The target was the PpiC domain of PpiD, a periplasmic chaperone of Haemophilus ducreyi. The site comprised two helices, the loop joining them and neighbouring loop and strand residues. The binder was an antibody Fv, numbered sequentially along each chain.

Target sequence: KGETHLAHIQLANEEKAKQVAEALKQGTDFAMLANDTSTDSLSAQQGGDLGWTKAGIFPEIFEQTANALAINEVSEPVKVDNNYHIIKVLD

Starting design: VH: QVQLVQSGAEVKKPGASVKVSCKASGYSITFFENNWVRQAPGQGLEWMGWILPGLDLINYAQKVQGRVTMTADTSTSTAYMDLRSLRSDDTAVYYCARFPGQRKDSETRGKSVWGQGTTVTVSS VL: DIVMTQTPLSLSVTPGQPASISCKSSQSLVDRDGDNQLYWYLQKPGQPPQLLIYEASNRASGVPDRFSGSGSGTDFTLKISRVEAEDVGIYYCMQRVQLPYTFGQGTKVEIK

All structures were computed rather than measured, so every effect on binding is a prediction. Each step mutated the reference, the best design up to that point. Binder residues are labelled VH or VL; unlabelled residues belong to the target.

## Step 1: VL Arg32

VL arginine 32, which lay against Ala31 in CDR-L1 and hydrogen-bonded to the Gln46 backbone, was mutated to tyrosine. Relative to the reference, the mutation seemed to disfavor complex formation in the model and was discarded. No reliable pose emerged; a rigid ring may reach that backbone less readily than flexible arginine.

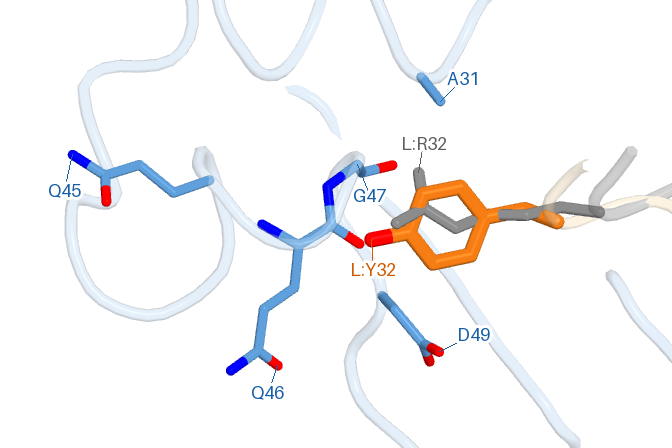
VL arginine 32 to tyrosine near Ala31, Gln46 and Asp49, with the old side chain gray, the new one orange and target residues blue. Dashes in these pictures mark polar contacts in a single prediction; only those that persist from model to model count as bonds in the text.

## Step 2: VL Asp33

VL aspartate 33, the CDR-L1 salt-bridge partner of Lys88, was mutated to leucine. This rendered the modelled binder far less sticky and was rejected. Its placement became uncertain, plausibly because leucine offered the lysine no countercharge.

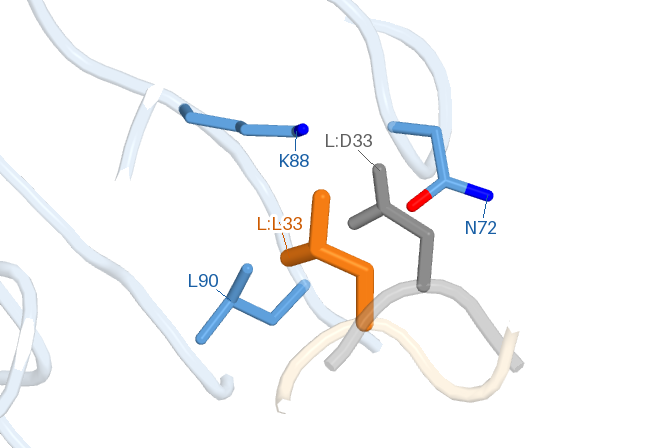
VL aspartate 33 to leucine, with Asn72, Lys88 and Leu90.

## Step 3: VH Arg103

In CDR-H3, VH arginine 103 was mutated to leucine. The arginine had hydrogen-bonded to the Leu24 backbone and contacted Leu24, Gly27 and Val74. On this prediction, binding would be weaker, so the reference stood.

The leucine retained only the packing against Leu24. VH Ser106 gained a hydrogen bond to the Lys25 backbone, but bonds from VH Asn59 to Asp36 and VH Gln102 to Gly27 disappeared, as did VH Leu57 packing on Thr37. This wider disturbance may explain the cost.

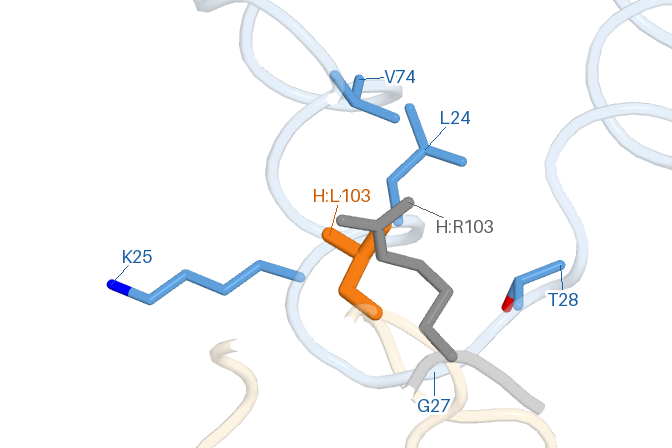
VH arginine 103 to leucine, with Leu24, Gly27 and Val74.

## Step 4: VH Asn59

VH asparagine 59, hydrogen-bonded to Asp36 from CDR-H2, was mutated to leucine. The prediction indicated greatly impaired binding, and the mutation was dropped. The complex could not be modelled with confidence, but replacing a hydrogen-bond donor with hydrocarbon probably left the carboxylate unsatisfied.

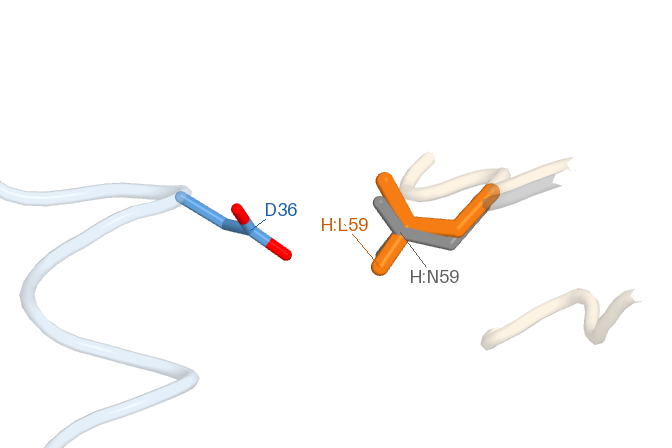
VH asparagine 59 to leucine near Asp36, overlaid on the earlier design's pose.

## Step 5: VL Asp33

VL aspartate 33, still paired with Lys88, was mutated to tryptophan. Compared with the reference, this appeared strongly to disfavor the computed complex and was not retained. No dependable pose was found. Any packing the large ring offered apparently could not replace the ion pair.

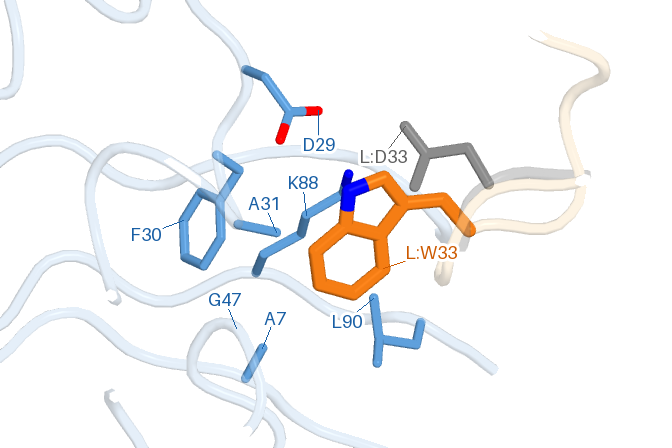
VL aspartate 33 to tryptophan, with Phe30, Ala31, Lys88 and Leu90.

## Step 6: VH Phe32

VH phenylalanine 32, which rested against Gln26 in CDR-H1, was mutated to histidine. The modelled binder became stickier toward the target, and this design became the reference. Histidine preserved the packing and added a hydrogen bond to Gln26, suggesting that a polar ring suited the glutamine better than a purely hydrophobic one.

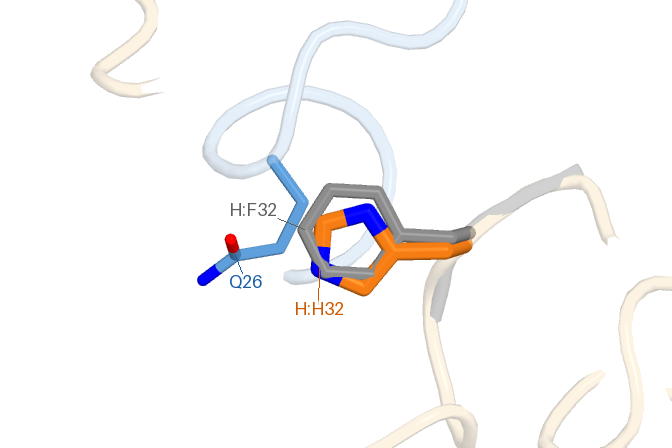
VH phenylalanine 32 to histidine, with Gln26.

## Step 7: VH Ser106

VH serine 106 in CDR-H3, which now only grazed Lys25, Gln26 and Gly27, was mutated to proline. Predicted binding was much weaker, and serine stayed. The pose was unresolved. With so little direct contact at stake, the likelier cause was proline's restriction of the loop backbone.

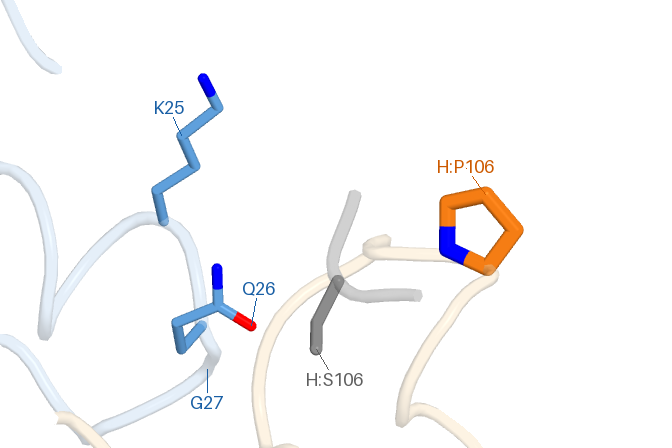
VH serine 106 to proline near Lys25, Gln26 and Gly27, overlaid on the earlier design's pose.

## Step 8: VL Asp33

VL aspartate 33, opposite Lys88, was next mutated to tyrosine. This was expected to impair binding severely and was set aside. Again no trustworthy pose resulted. Leucine, tryptophan and tyrosine all removed the charge and added bulk, so the salt bridge probably mattered, although crowding could not be excluded.

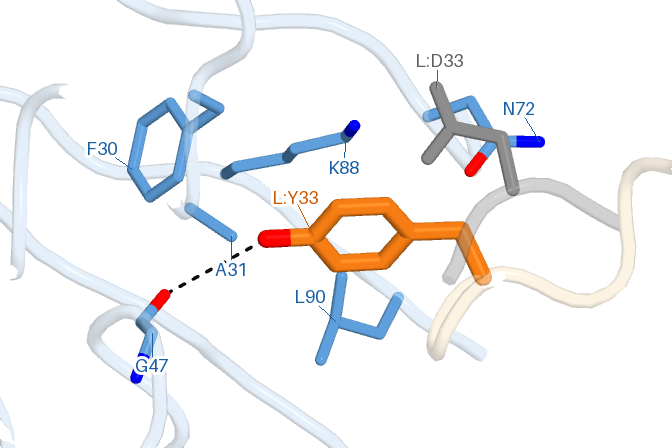
VL aspartate 33 to tyrosine, with Asn72, Lys88 and Leu90.

## Step 9: VH Leu52

VH leucine 52, packed against Ala23 in CDR-H2, was mutated to proline. In the model, complex formation seemed heavily disfavored, and the reference was unchanged. The binder could not be placed reliably. Proline, which lacks a backbone NH, may have distorted the loop carrying VH Leu55, VH Leu57 and VH Asn59.

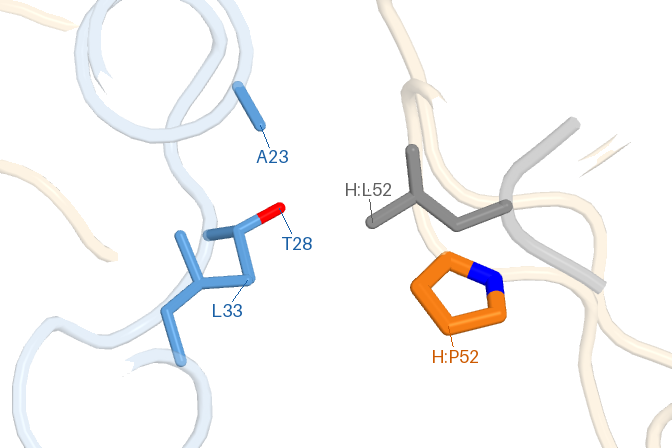
VH leucine 52 to proline near Ala23, Thr28 and Leu33, overlaid on the earlier design's pose.

## Step 10: VH Arg109

VH arginine 109, a CDR-H3 residue with no persistent target contact, was mutated to tyrosine. The computed binder was stickier, and the mutation joined VH His32 in the reference. Tyrosine made no stable contact either, leaving the gain unexplained by the interface; an effect on loop shape or charge was possible.

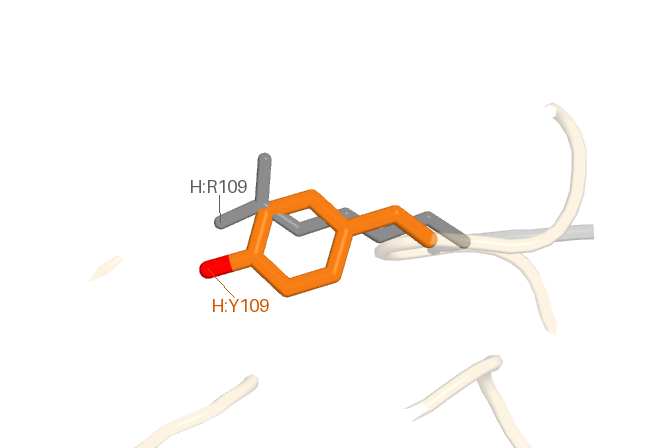
VH arginine 109 to tyrosine, with no target residue near enough to draw.

## Step 11: VH Phe31

VH phenylalanine 31 in CDR-H1, lying across Gln19, Glu22 and Ala23, was mutated to histidine. On this prediction, binding would be about the same, so phenylalanine remained. Histidine packed against Gln19 and Glu22 and hydrogen-bonded to Gln19, while VH Leu55 gained packing on Lys16. These gains perhaps offset the loss of contact with Ala23.

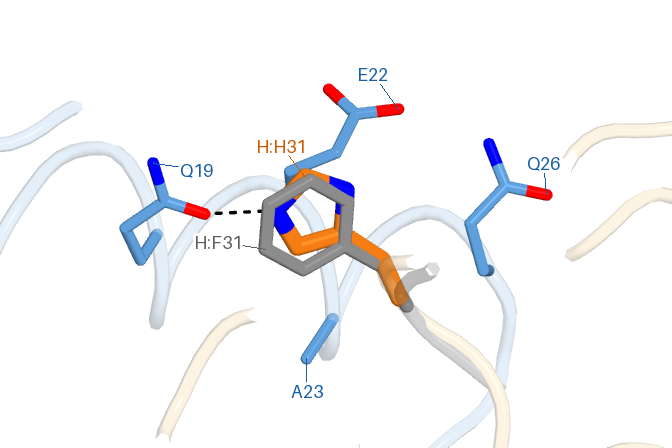
VH phenylalanine 31 to histidine, with Gln19, Glu22 and Ala23.

## Step 12: VH Gly101

VH glycine 101, in marginal contact with Gly27, was mutated to threonine. The model indicated a large loss of binding, and glycine was kept. No convincing pose was obtained. A branched side chain may have crowded the target loop or prevented a CDR-H3 conformation accessible to glycine.

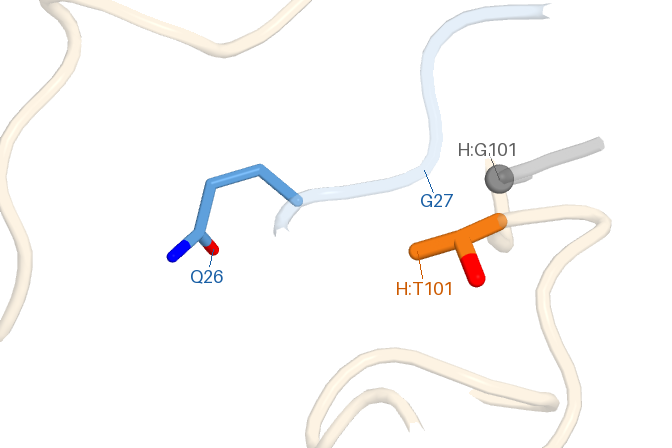
VH glycine 101 to threonine, with Gln26 and Gly27.

## Step 13: VH Asp105

VH aspartate 105, which made no lasting target contact from CDR-H3, was mutated to asparagine. Relative to the reference, this was predicted to favor complex formation, and it was carried forward. Asparagine also stayed off the target, although VH Leu55 regained a backbone hydrogen bond to Lys16 seen in the starting design. Any benefit of removing the charge was presumably indirect.

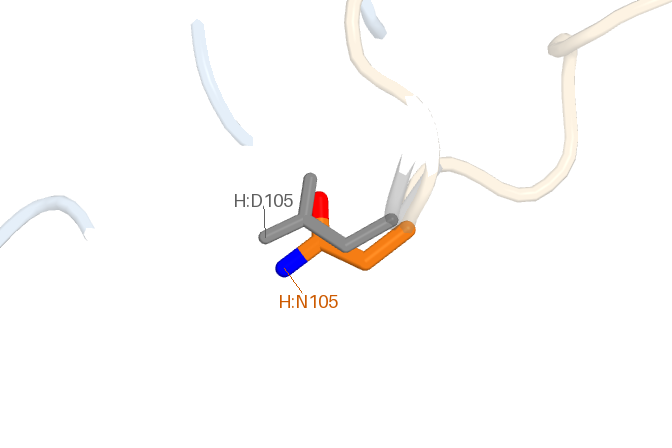
VH aspartate 105 to asparagine, with no target residue within drawing range.

## Step 14: VH Arg103

VH arginine 103, then bonded to the Leu24 backbone and touching Leu24, Gly27, Thr28 and Val74, was mutated to glycine. The modelled binder was scarcely more or less sticky, and arginine was retained.

Glycine made no sustained contact. VH Phe31 lost Ala23 and VH Leu55 lost its bond to Lys16, but VH Glu33 hydrogen-bonded to Thr28, and both it and VH Leu52 packed there. VL Asp31 also moved clear of the like-charged Asp29. Glycine may therefore have allowed a compensating rearrangement that leucine, in an earlier reference, had not.

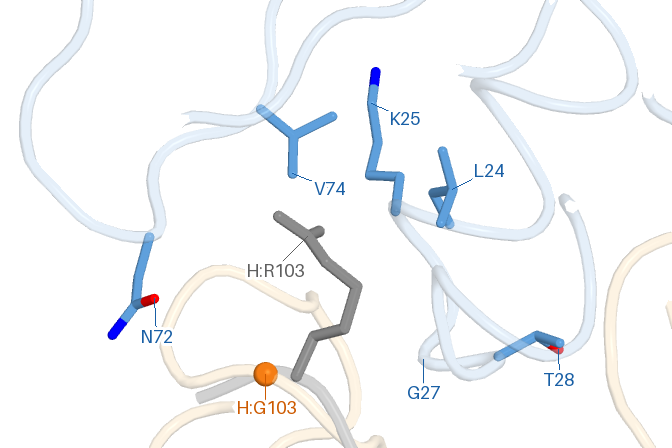
VH arginine 103 to glycine, with Leu24, Gly27, Thr28 and Val74.

## Step 15: VH Phe31

VH phenylalanine 31, covering Gln19, Glu22 and Ala23, was mutated to methionine. Binding was predicted to weaken, and the mutation was abandoned. As with histidine, packing on Gln19 and Glu22 survived, Ala23 was lost and VH Leu55 gained contact with Lys16. Methionine, however, supplied neither a ring nor a hydrogen bond to Gln19, which may account for the difference.

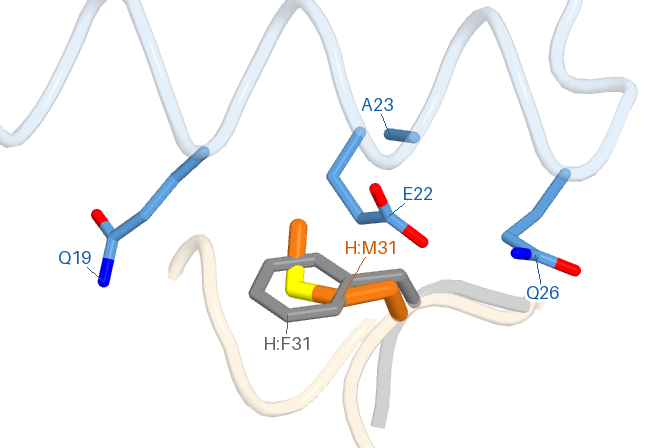
VH phenylalanine 31 to methionine, with Gln19, Glu22 and Ala23.

## Step 16: VH Leu57

VH leucine 57, set against Asp36 and Thr37 in CDR-H2, was mutated to tyrosine. Computed binding was markedly impaired, so leucine stayed. Tyrosine packed only on Asp36, and VH Leu55 lost its hydrogen bond to Lys16, suggesting that the longer ring fitted poorly against the helix.

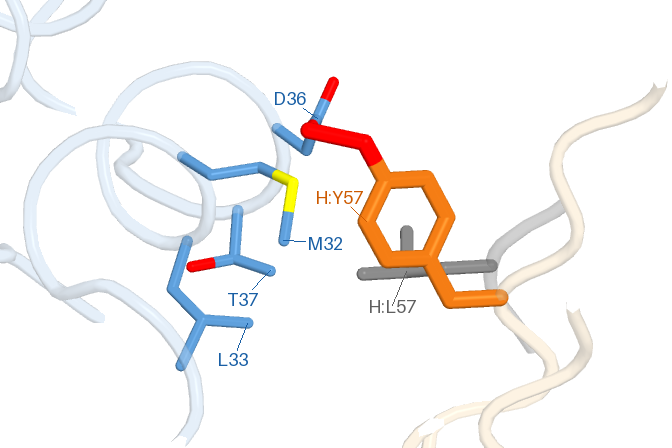
VH leucine 57 to tyrosine, with Leu33, Asp36 and Thr37.

## Step 17: VH His32

VH histidine 32, packed against and hydrogen-bonded to Gln26, was mutated to arginine. This seemed to leave modelled complex formation largely unaffected, and histidine was kept. Arginine packed on Gln26 and hydrogen-bonded to its backbone and to Thr28. VH Glu33 also engaged Thr28, while VH Leu55 lost its bond to Lys16. One polar arrangement had apparently replaced another of similar value.

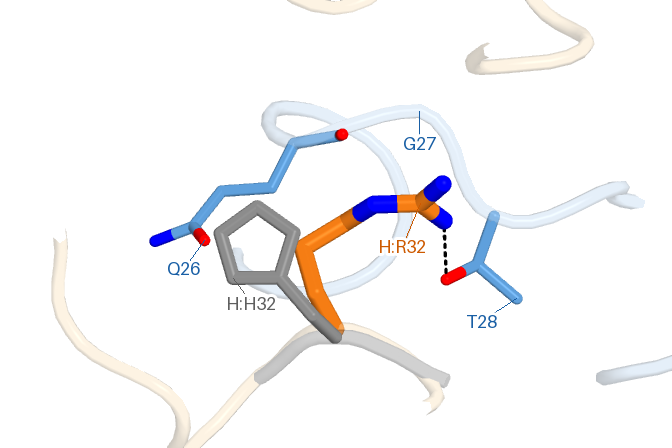
VH histidine 32 to arginine, with Gln26, Gly27 and Thr28.

## The resulting design and the target's preferences

The best design carried three VH mutations: phenylalanine 32 to histidine, arginine 109 to tyrosine and aspartate 105 to asparagine. It was predicted to bind far better than the starting design, through a confidently modelled interface.

Final design: VH: QVQLVQSGAEVKKPGASVKVSCKASGYSITFHENNWVRQAPGQGLEWMGWILPGLDLINYAQKVQGRVTMTADTSTSTAYMDLRSLRSDDTAVYYCARFPGQRKNSETYGKSVWGQGTTVTVSS VL: DIVMTQTPLSLSVTPGQPASISCKSSQSLVDRDGDNQLYWYLQKPGQPPQLLIYEASNRASGVPDRFSGSGSGTDFTLKISRVEAEDVGIYYCMQRVQLPYTFGQGTKVEIK

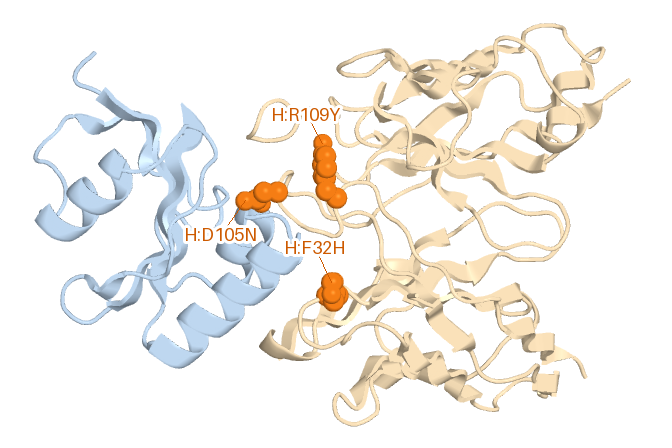
The final complex, with the target pale blue, the binder pale orange and the mutated side chains as orange spheres.

The predictions favored complementary polar partners: aspartate at VL 33 for Lys88, asparagine at VH 59 for Asp36, and arginine at VL 32, which in the final model bonded to the Gln46 backbone and formed a salt bridge with Asp49. Gln26 was best served by a side chain at VH 32 that both packed and hydrogen-bonded, either histidine or arginine.

Against the helices, they favored a ring at VH 31 and leucine at VH 57. VH Trp50 and VL Tyr101 covered Met32, and VH Leu55 lay on Gln19 and Val20, but these positions went untested. In CDR-H3, VH Gln102 and VH Thr108 bonded to the backbone of Gly27 and Gln26 respectively, VH 103 accepted arginine or glycine, and the non-contacting VH 105 and VH 109 did better as asparagine and tyrosine.

The changes to avoid, on these predictions, were hydrophobic or aromatic replacements at VL 32, VL 33 and VH 59, leucine at VH 103, methionine at VH 31, tyrosine at VH 57, and likely constraints on loop shape: threonine at VH 101 and proline at VH 52 or VH 106.